The starting design is a 112-residue nanobody (VHH) directed at a thioredoxin domain-containing protein from Heterotrichida. All structures and binding effects described here are computer predictions, not measurements.

The target sequence, which may be one domain of the protein, is: MAFLGKILHSKAGNVSTSILSFKSPLLLYFSASWCPPCRSFTPILSEFYTKVNTPKKQCEIIFSTFDETKNDFDDYYEKMPWLTIPFEDKDIVINLAKKFEIESIPTLVLIDEKGNALSKSCRHEVTNKGVEALYSFKLLLSKN

The starting nanobody is: EVQLVESGGGLVQAGGSLRLSCVASGITLRNSTMAWYRQPPGNERDWVATIIPELGLLADSVKGRFTVSRDNAKNTLYLQMNSLEPEDTATYYCWDFRSRIWGQGTLVTVSS

Folding the sequences together gives this model.
Amino acid sequence: MAFLGKILHSKAGNVSTSILSFKSPLLLYFSASWCPPCRSFTPILSEFYTKVNTPKKQCEIIFSTFDETKNDFDDYYEKMPWLTIPFEDKDIVINLAKKFEIESIPTLVLIDEKGNALSKSCRHEVTNKGVEALYSFKLLLSKN
Amino acid sequence: EVQLVESGGGLVQAGGSLRLSCVASGITLRNSTMAWYRQPPGNERDWVATIIPELGLLADSVKGRFTVSRDNAKNTLYLQMNSLEPEDTATYYCWDFRSRIWGQGTLVTVSS
């Protein structure tokens, strides 16, 4: 888990990266509050997350912020029900963005336990298929 | 005092290219987060690109056509615009996140 650091934040407190499961889809969400397409996509992703995780958790999302200030980050993260890389861990976010060659945001990346990208086009799947995107993610994960 | 001055706009035919410049004074661009925004006629400013010290990020609508870069020696931010389309017509502004200062803008008009 070194590529995610040791600690993630959630709405319920800090979470160790050691508890992350790769038996279910794990997605990195690259986004920022200053990005209008990101602000439009976040509620769509939130609806997806809530639906696929009710009544049982079936995927996890980790927010990776490009917000410049803590206040902008905090305000934006309030709209998200999932986990986040702490704002202070900017180096982790930059290293991930370079590793996955992130050129635009919003970008949603499905990753495996080794930190490889299984898909970098997950935003399109969620937008086009809604909850059915989960099956595409599970299929990609089962083949690794 | 922070000052940002854009240049390089003009009239260009669809499919053409332009390079915009934003010369900064009062700040050092090397470690700055800077952005390009554009304001189409009669519309609000839209995000185009952001550069952080180690990474450039583009809006989906310009990905593959535009590139954001900087020259630290000249303290200048660039926006390279290729394969221009009429919908790229706008006044282009640079923005400094730390000082929250806009430049005065440079007009780009793309004709069909």
């Amino acid at each position: 888990m070194a590529f995610l650091g040791k600690i993630l934040h959630s709405k319920a407190g800090n979470v160790s990266t050691s508890i992350l499961s790769f038996k279910s889809p794990l997605l990195l969400y690259f986004s920022a509050s200053w990005c209008p397409p990101c602000r439009s996509f976040t509620p769509i992703l939130s609806e997806f997350y809530t639906k696929v995780n009710t009544p049982k958790k079936q995927c996890e999302i980790i927010f990776s912020t490009f917000d410049e200030t803590k206040n902008d980050f905090d305000d934006y993260y309030e709209k998200m029900p999932w986990l986040t890389i702490p704002f202070e861990d900017k180096d982790i976010v930059i290293n991930l963005a370079k590793k996955f060659e992130i050129e635009s945001i919003p970008t949603l990346v499905l990753i495996d336990e080794k930190g490889n990208a299984l898909s970098k086009s997950c935003r399109h799947e969620v937008t086009n298929k809604g909850v059915e995107a989960l099956y595409s993610f599970k299929l990609l994960l089962s083949k690794n | 005092e922070v000052q940002l001055v854009e240049s390089g706009g003009g009239l260009v035919q669809a499919g053409g290219s332009l390079r915009l410049s934003c010369v900064a004074s009062g700040i050092t661009l090397r470690n700055s987060t800077m952005a390009w925004y554009r304001q189409p006629p009669g519309n609000e400013r839209d995000w185009v690109a952001t550069i952080i010290p180690e990474l450039g990020l583009l809006a989906d609508s310009v990905k593959g056509r535009f590139t954001v870069s900087r020259d630290n020696a000249k303290n200048t931010l660039y926006l390279q615009m290729n394969s221009l389309e009429p919908e790229d017509t706008a006044t282009y502004y640079c923005w400094d996140f730390r000082s929250r200062i806009w430049g005065q803008g440079t007009l780009v008009t793309v004709s069909s």

Residues are numbered sequentially along each chain, not by an antibody scheme. The nanobody meets the target largely through CDR2 and the neighboring framework. Its Trp47, Thr50, Leu57 and CDR3 residue Phe97 gather around the target's Trp34. In CDR2, Ile52 and Leu57 lean on the target's Phe66, and the backbone of Leu58 hydrogen-bonds to that of the target's Glu103.

Among the polar side chains, the binder's Thr33 hydrogen-bonds to the target's Glu68, and its Asp60 to the target's Ser104. Salt bridges join the binder's Glu54, Asp60 and Arg100 to the target's Lys98, Arg123 and Asp72, respectively. Each variant is built on the best design so far and compared with it.

Modelling places E54D above the starting design. The CDR2 glutamate rests against the target's helical Ile94 and Lys98 and forms a salt bridge with the lysine, whereas the shorter aspartate only grazes them. Elsewhere, the binder's Lys63 comes to lie against the target's Glu103. These contacts do not readily explain the gain, but Asp54 is carried forward.

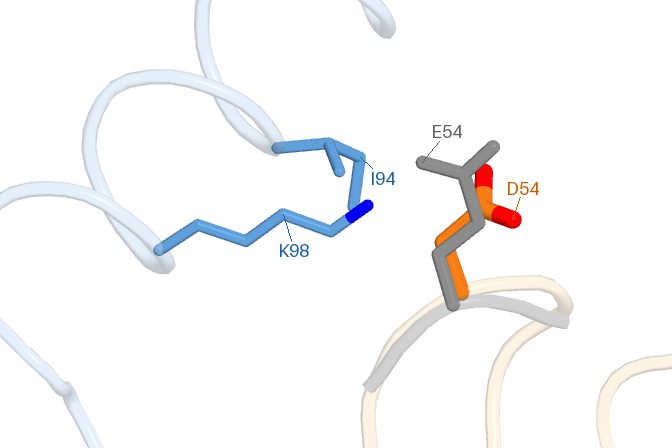
E54D beside the target's Ile94 and Lys98, with the old side chain in gray, the new one in orange and target residues in blue. Here and below, any dashes link polar atoms that lie close in one sampled model; some don't hold up in repeat predictions, and the text doesn't count them.

As a result of P53E, predicted affinity is gained. Pro53 in CDR2 has no lasting hold on the target, and the glutamate merely brushes the target's Ile94. The larger changes are indirect: the binder's Asp54 forms a salt bridge with Lys98 and its Leu55 settles against Ala97. Meanwhile, the binder's Trp47 leaves Pro36, and its Leu57 leaves Trp34 and Ile105. Removing the rigid proline may let the loop seat itself better. Glu53 is kept.

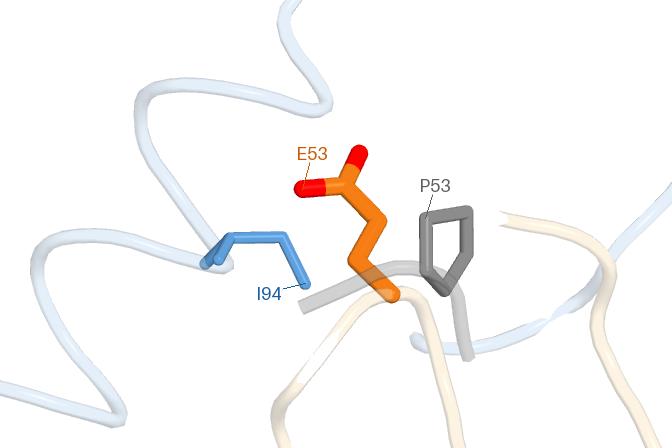
P53E near the target's Ile94.

Upon L57H, the complex is predicted to form far less readily. Leu57 in CDR2 nestles against the target's Phe66 and Ile102, while the histidine variant yields no reliable binding arrangement. A flat, polar ring is probably a poor substitute for a branched hydrocarbon on this greasy surface. Leucine stays.

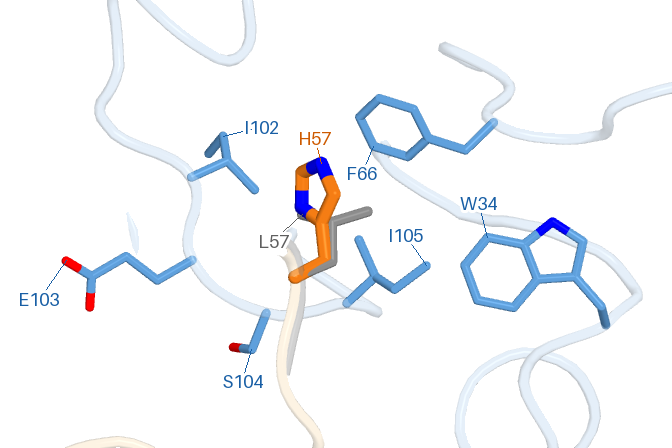
L57H laid onto the earlier design's pose, among the target's Trp34, Phe66, Ile102 and Ile105.

With the best design so far as the baseline, R30S+S32H+T33W+L58Y leaves predicted affinity about unchanged. CDR1 positions 30 and 32 make no consistent contact before or after. Trp33 gives up the threonine's hydrogen bond to the target's Glu68 and spreads over Phe66, Asp67 and Glu68. Tyr58 keeps the backbone bond to the target's Glu103, which the binder's Lys63 also touches. Broader contact may offset the lost hydrogen bond, though the four swaps cannot be separated. None is kept.

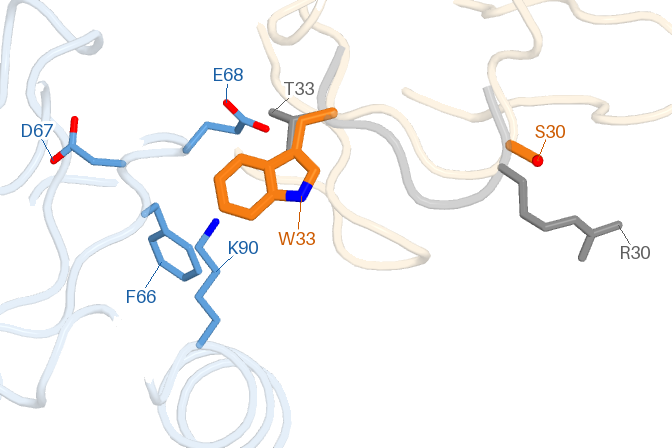
T33W and R30S, with the target's Phe66, Asp67, Glu68 and Lys90.

The calculation puts G56I roughly level with the best design so far. Glycine and isoleucine alike only skim the target's Ile102 and Glu103, so the added CDR2 side chain seems to find little to bury itself against. A hydrogen bond appears between the binder's framework Tyr37 and the backbone of the target's Trp34, without evident benefit. This variant is set aside.

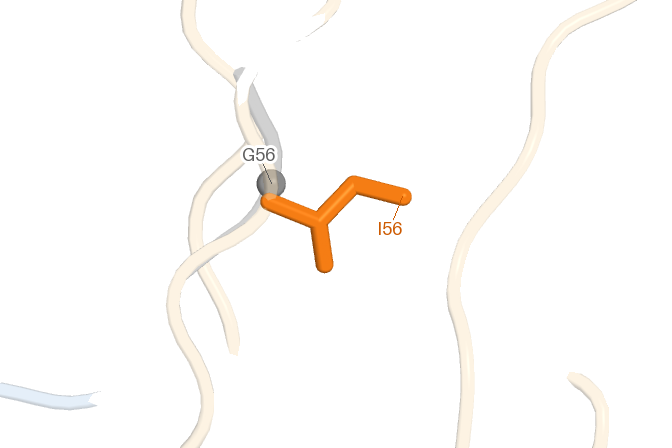
G56I, with no target residue close enough to be drawn.

With R98H, computed affinity is neither appreciably gained nor lost. Neither arginine nor histidine at this CDR3 position stays in touch with the target, which likely explains why the change in size and charge matters so little. Arg98 remains.

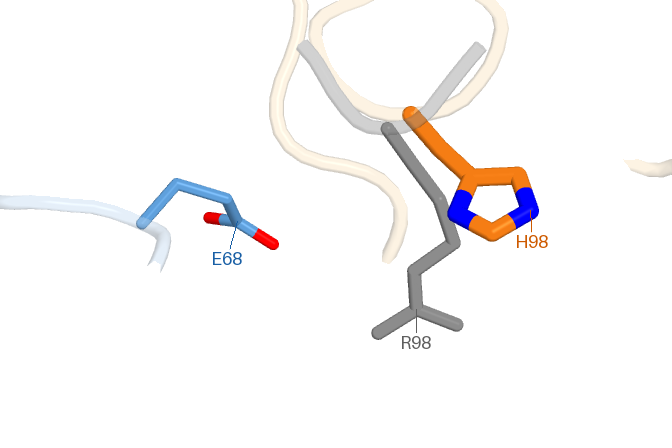
R98H and the target's Glu68.

Upon F97R, the modelled complex forms much less readily. The binder's Phe97 lies against the target's Trp34 and Glu68. Arginine still touches Trp34 and makes a salt bridge with Asp72, but loses the contact with Glu68. The new charge pair apparently cannot replace an aromatic ring beside the tryptophan, perhaps because the binder's Arg100 already pairs with Asp72. Phe97 is retained.

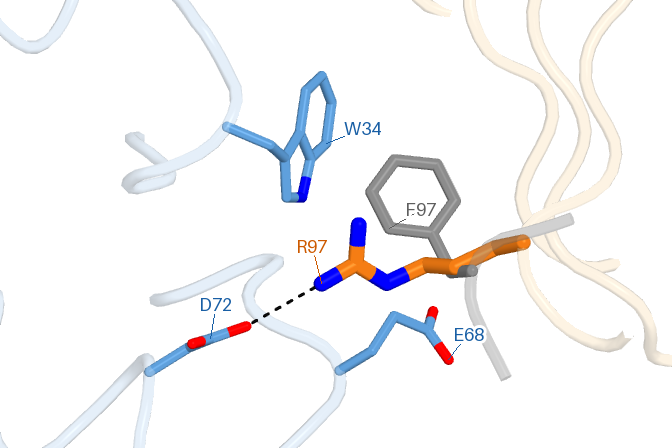
F97R with the target's Trp34, Glu68 and Asp72.

Relative to the best design so far, D54T holds predicted affinity near baseline. The salt bridge to the target's Lys98 becomes a hydrogen bond, and the binder's Lys63 picks up contact with Glu103. A short polar side chain seems sufficient here, even without a charge. The design keeps Asp54.

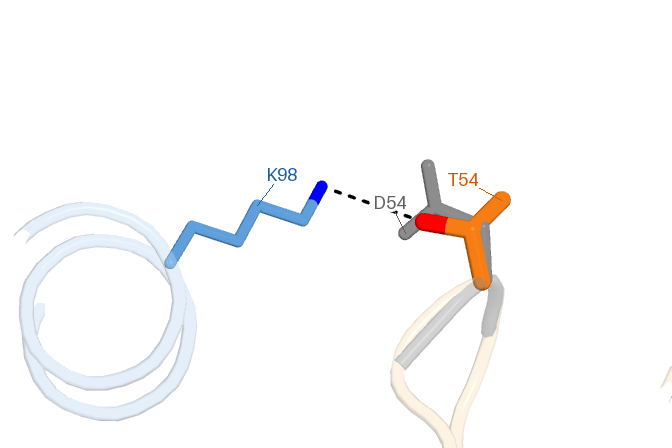
D54T beside the target's Lys98.

Modelling places L57G far below the best design so far. Glycine removes the side chain that meets the target's Phe66 and Ile102, and no dependable placement of the nanobody emerges. Together with the histidine result, this suggests that position 57 needs both bulk and nonpolar character. Leu57 stays.

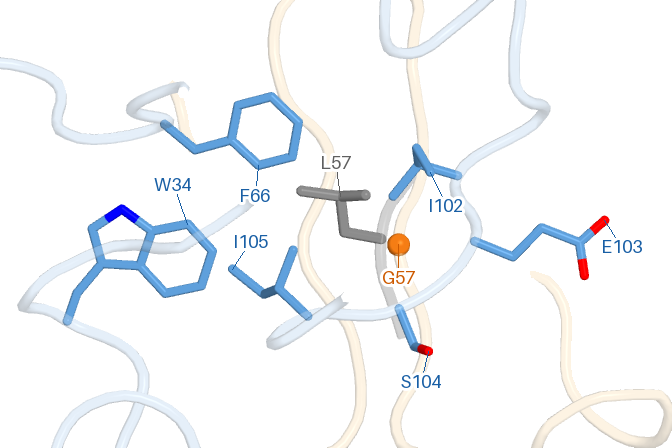
L57G, with the target's Trp34, Phe66, Ile102 and Ile105.

R30K+S32R+T33S+G56I brings a gain in predicted affinity. Positions 30 and 32 still do not engage the target, and Ile56 remains at the fringe of its Ile102 and Glu103. Ser33 preserves the hydrogen bond to the target's Glu68 and also fits closely against it. The binder's Tyr37 bonds to the backbone of Trp34, and its Leu57 regains Ile105. G56I alone produced the Tyr37 bond with no clear gain, so that bond is unlikely to be the whole explanation. No single swap can be credited, and all four are carried forward.

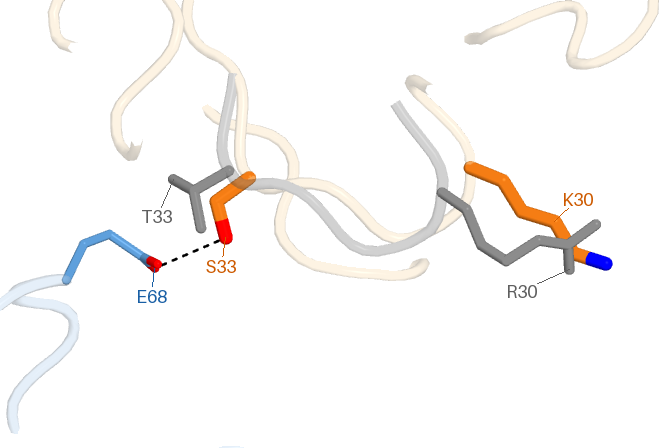
T33S and R30K, with the target's Glu68.

Upon L58Y, the complex is expected to form about as readily as before. This CDR2 residue holds the target's Glu103 through a hydrogen bond between backbones, which tyrosine makes just as leucine does. The side chain therefore seems to matter little, and the swap is not adopted here.

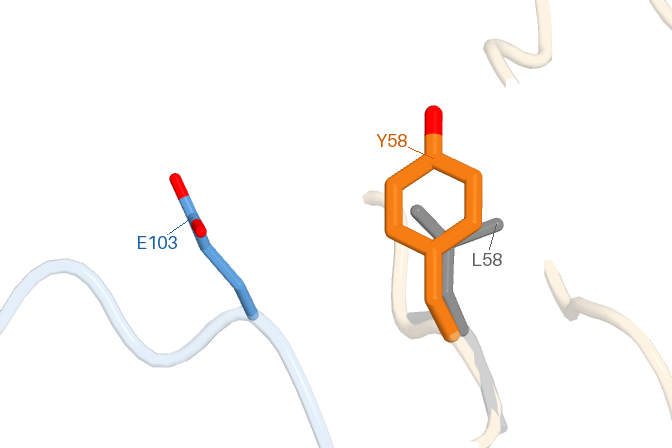
L58Y next to the target's Glu103.

Against the same baseline, S33T+E53K+D54E lowers predicted affinity. Thr33 keeps both of serine's interactions with the target's Glu68. Lys53 makes a new salt bridge to the target's Asp91, and Glu54 keeps the bridge to Lys98 while lying closer along it. The contacts look favorable and do not account for the loss. Reversing the earlier E54D gain may contribute, but this variant does not isolate it. All three swaps are dropped.

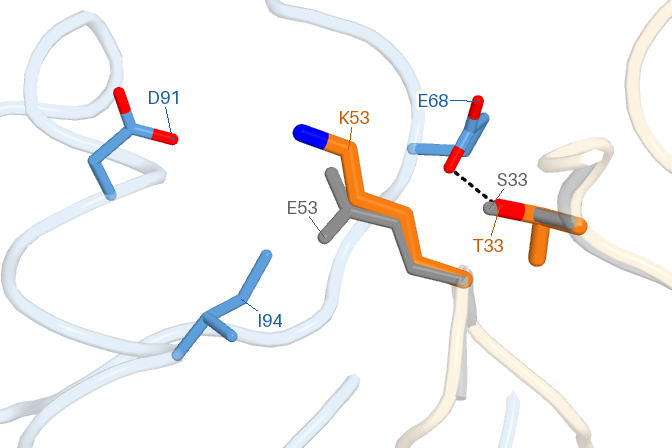
S33T and E53K, with the target's Glu68, Asp91 and Ile94.

The computed ranking puts E53Y+L58F+F97K below the best design so far. Tyr53 hydrogen-bonds to the target's Lys90 and rests on Ile94, Phe58 keeps the backbone bond, and the binder's Ile52 reaches Glu68. However, Lys97 hardly meets the target's Trp34 and Glu68. The binder also loses Ser33's close fit against Glu68, Tyr37's hydrogen bond and Arg100's salt bridge. Given the F97R result, losing the ring at 97 is a plausible cause, though not a proven one. The variant is discarded.

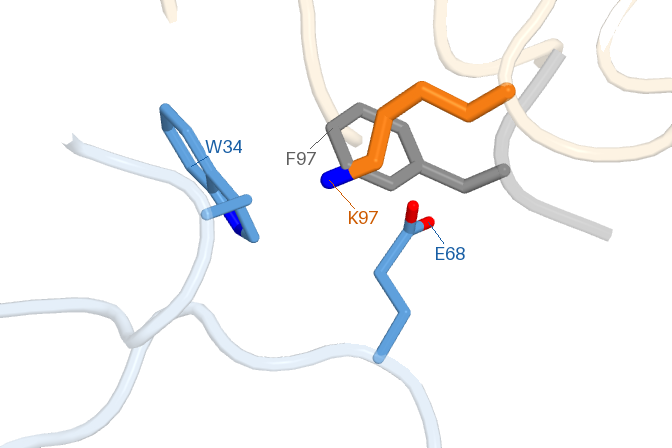
F97K with the target's Trp34 and Glu68.

As a result of T28N+L29I+S33W+L58Y, predicted affinity hardly moves. CDR1 positions 28 and 29 have no persistent contact in either form. Trp33 again trades a hydrogen bond for contact across the target's Phe66, Asp67 and Glu68. Tyr58 maintains its backbone bond, and the binder's Leu57 adds contact with Glu103. Position 33 appears to have room for a large ring without clearly profiting from it. These swaps are not kept.

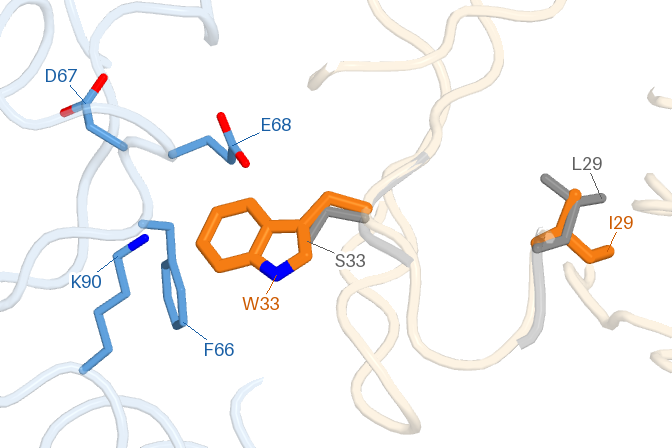
S33W and L29I, with the target's Phe66, Asp67, Glu68 and Lys90.

Upon L29I+E53R+L58Y, the complex is predicted to form more readily. Ile29 does not engage the target, and Tyr58 makes the same backbone bond. Where Glu53 only brushed the target's Ile94, Arg53 lies against it and forms a salt bridge with Asp91. This makes E53R the likeliest contributor, especially as L58Y alone changed little, but it is not tested by itself. Lys53 also reached Asp91 in a less favorable variant, so that bridge is no guarantee of a gain. All three swaps are kept.

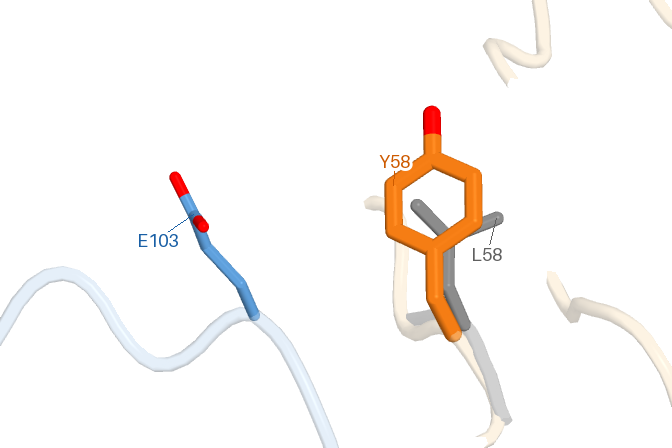
L58Y beside the target's Glu103.

This variant is the best design overall, carrying L29I+R30K+S32R+T33S+P53R+E54D+G56I+L58Y relative to the start. It is predicted to bind far better than the starting nanobody, and its interface is modelled with confidence.

The final sequence is: EVQLVESGGGLVQAGGSLRLSCVASGITIKNRSMAWYRQPPGNERDWVATIIRDLILYADSVKGRFTVSRDNAKNTLYLQMNSLEPEDTATYYCWDFRSRIWGQGTLVTVSS

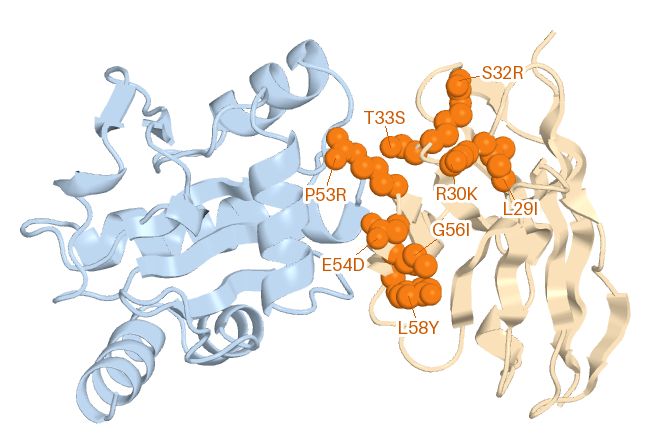
The final complex, with the target in pale blue, the binder in pale orange and side chains that differ from the start as orange spheres.

For this target, the predictions favor a binder that covers the nonpolar surface around Trp34, Phe66, Ile102 and Ile105. The clearest needs are a bulky aliphatic side chain at binder position 57 and an aromatic ring at 97. The binder's Trp47, Thr50, Ile52 and Leu55 complete that cover, although they were never varied.

Around this core, the models favor a short polar residue at binder position 54 facing the target's Lys98 and, more tentatively, arginine at 53 spanning Asp91 and Ile94. Serine at 33 suits the target's Glu68, though other sizes seem tolerated. Position 58 contributes through its backbone, while the unvaried Asp60 and Arg100 supply charge partners for the target's Arg123 and Asp72. The swaps tried at 56 and 98 offer little by themselves. The predictions argue against histidine or glycine at 57, against proline at 53, and against trading the ring at 97 for a positive charge, even when doing so creates a salt bridge.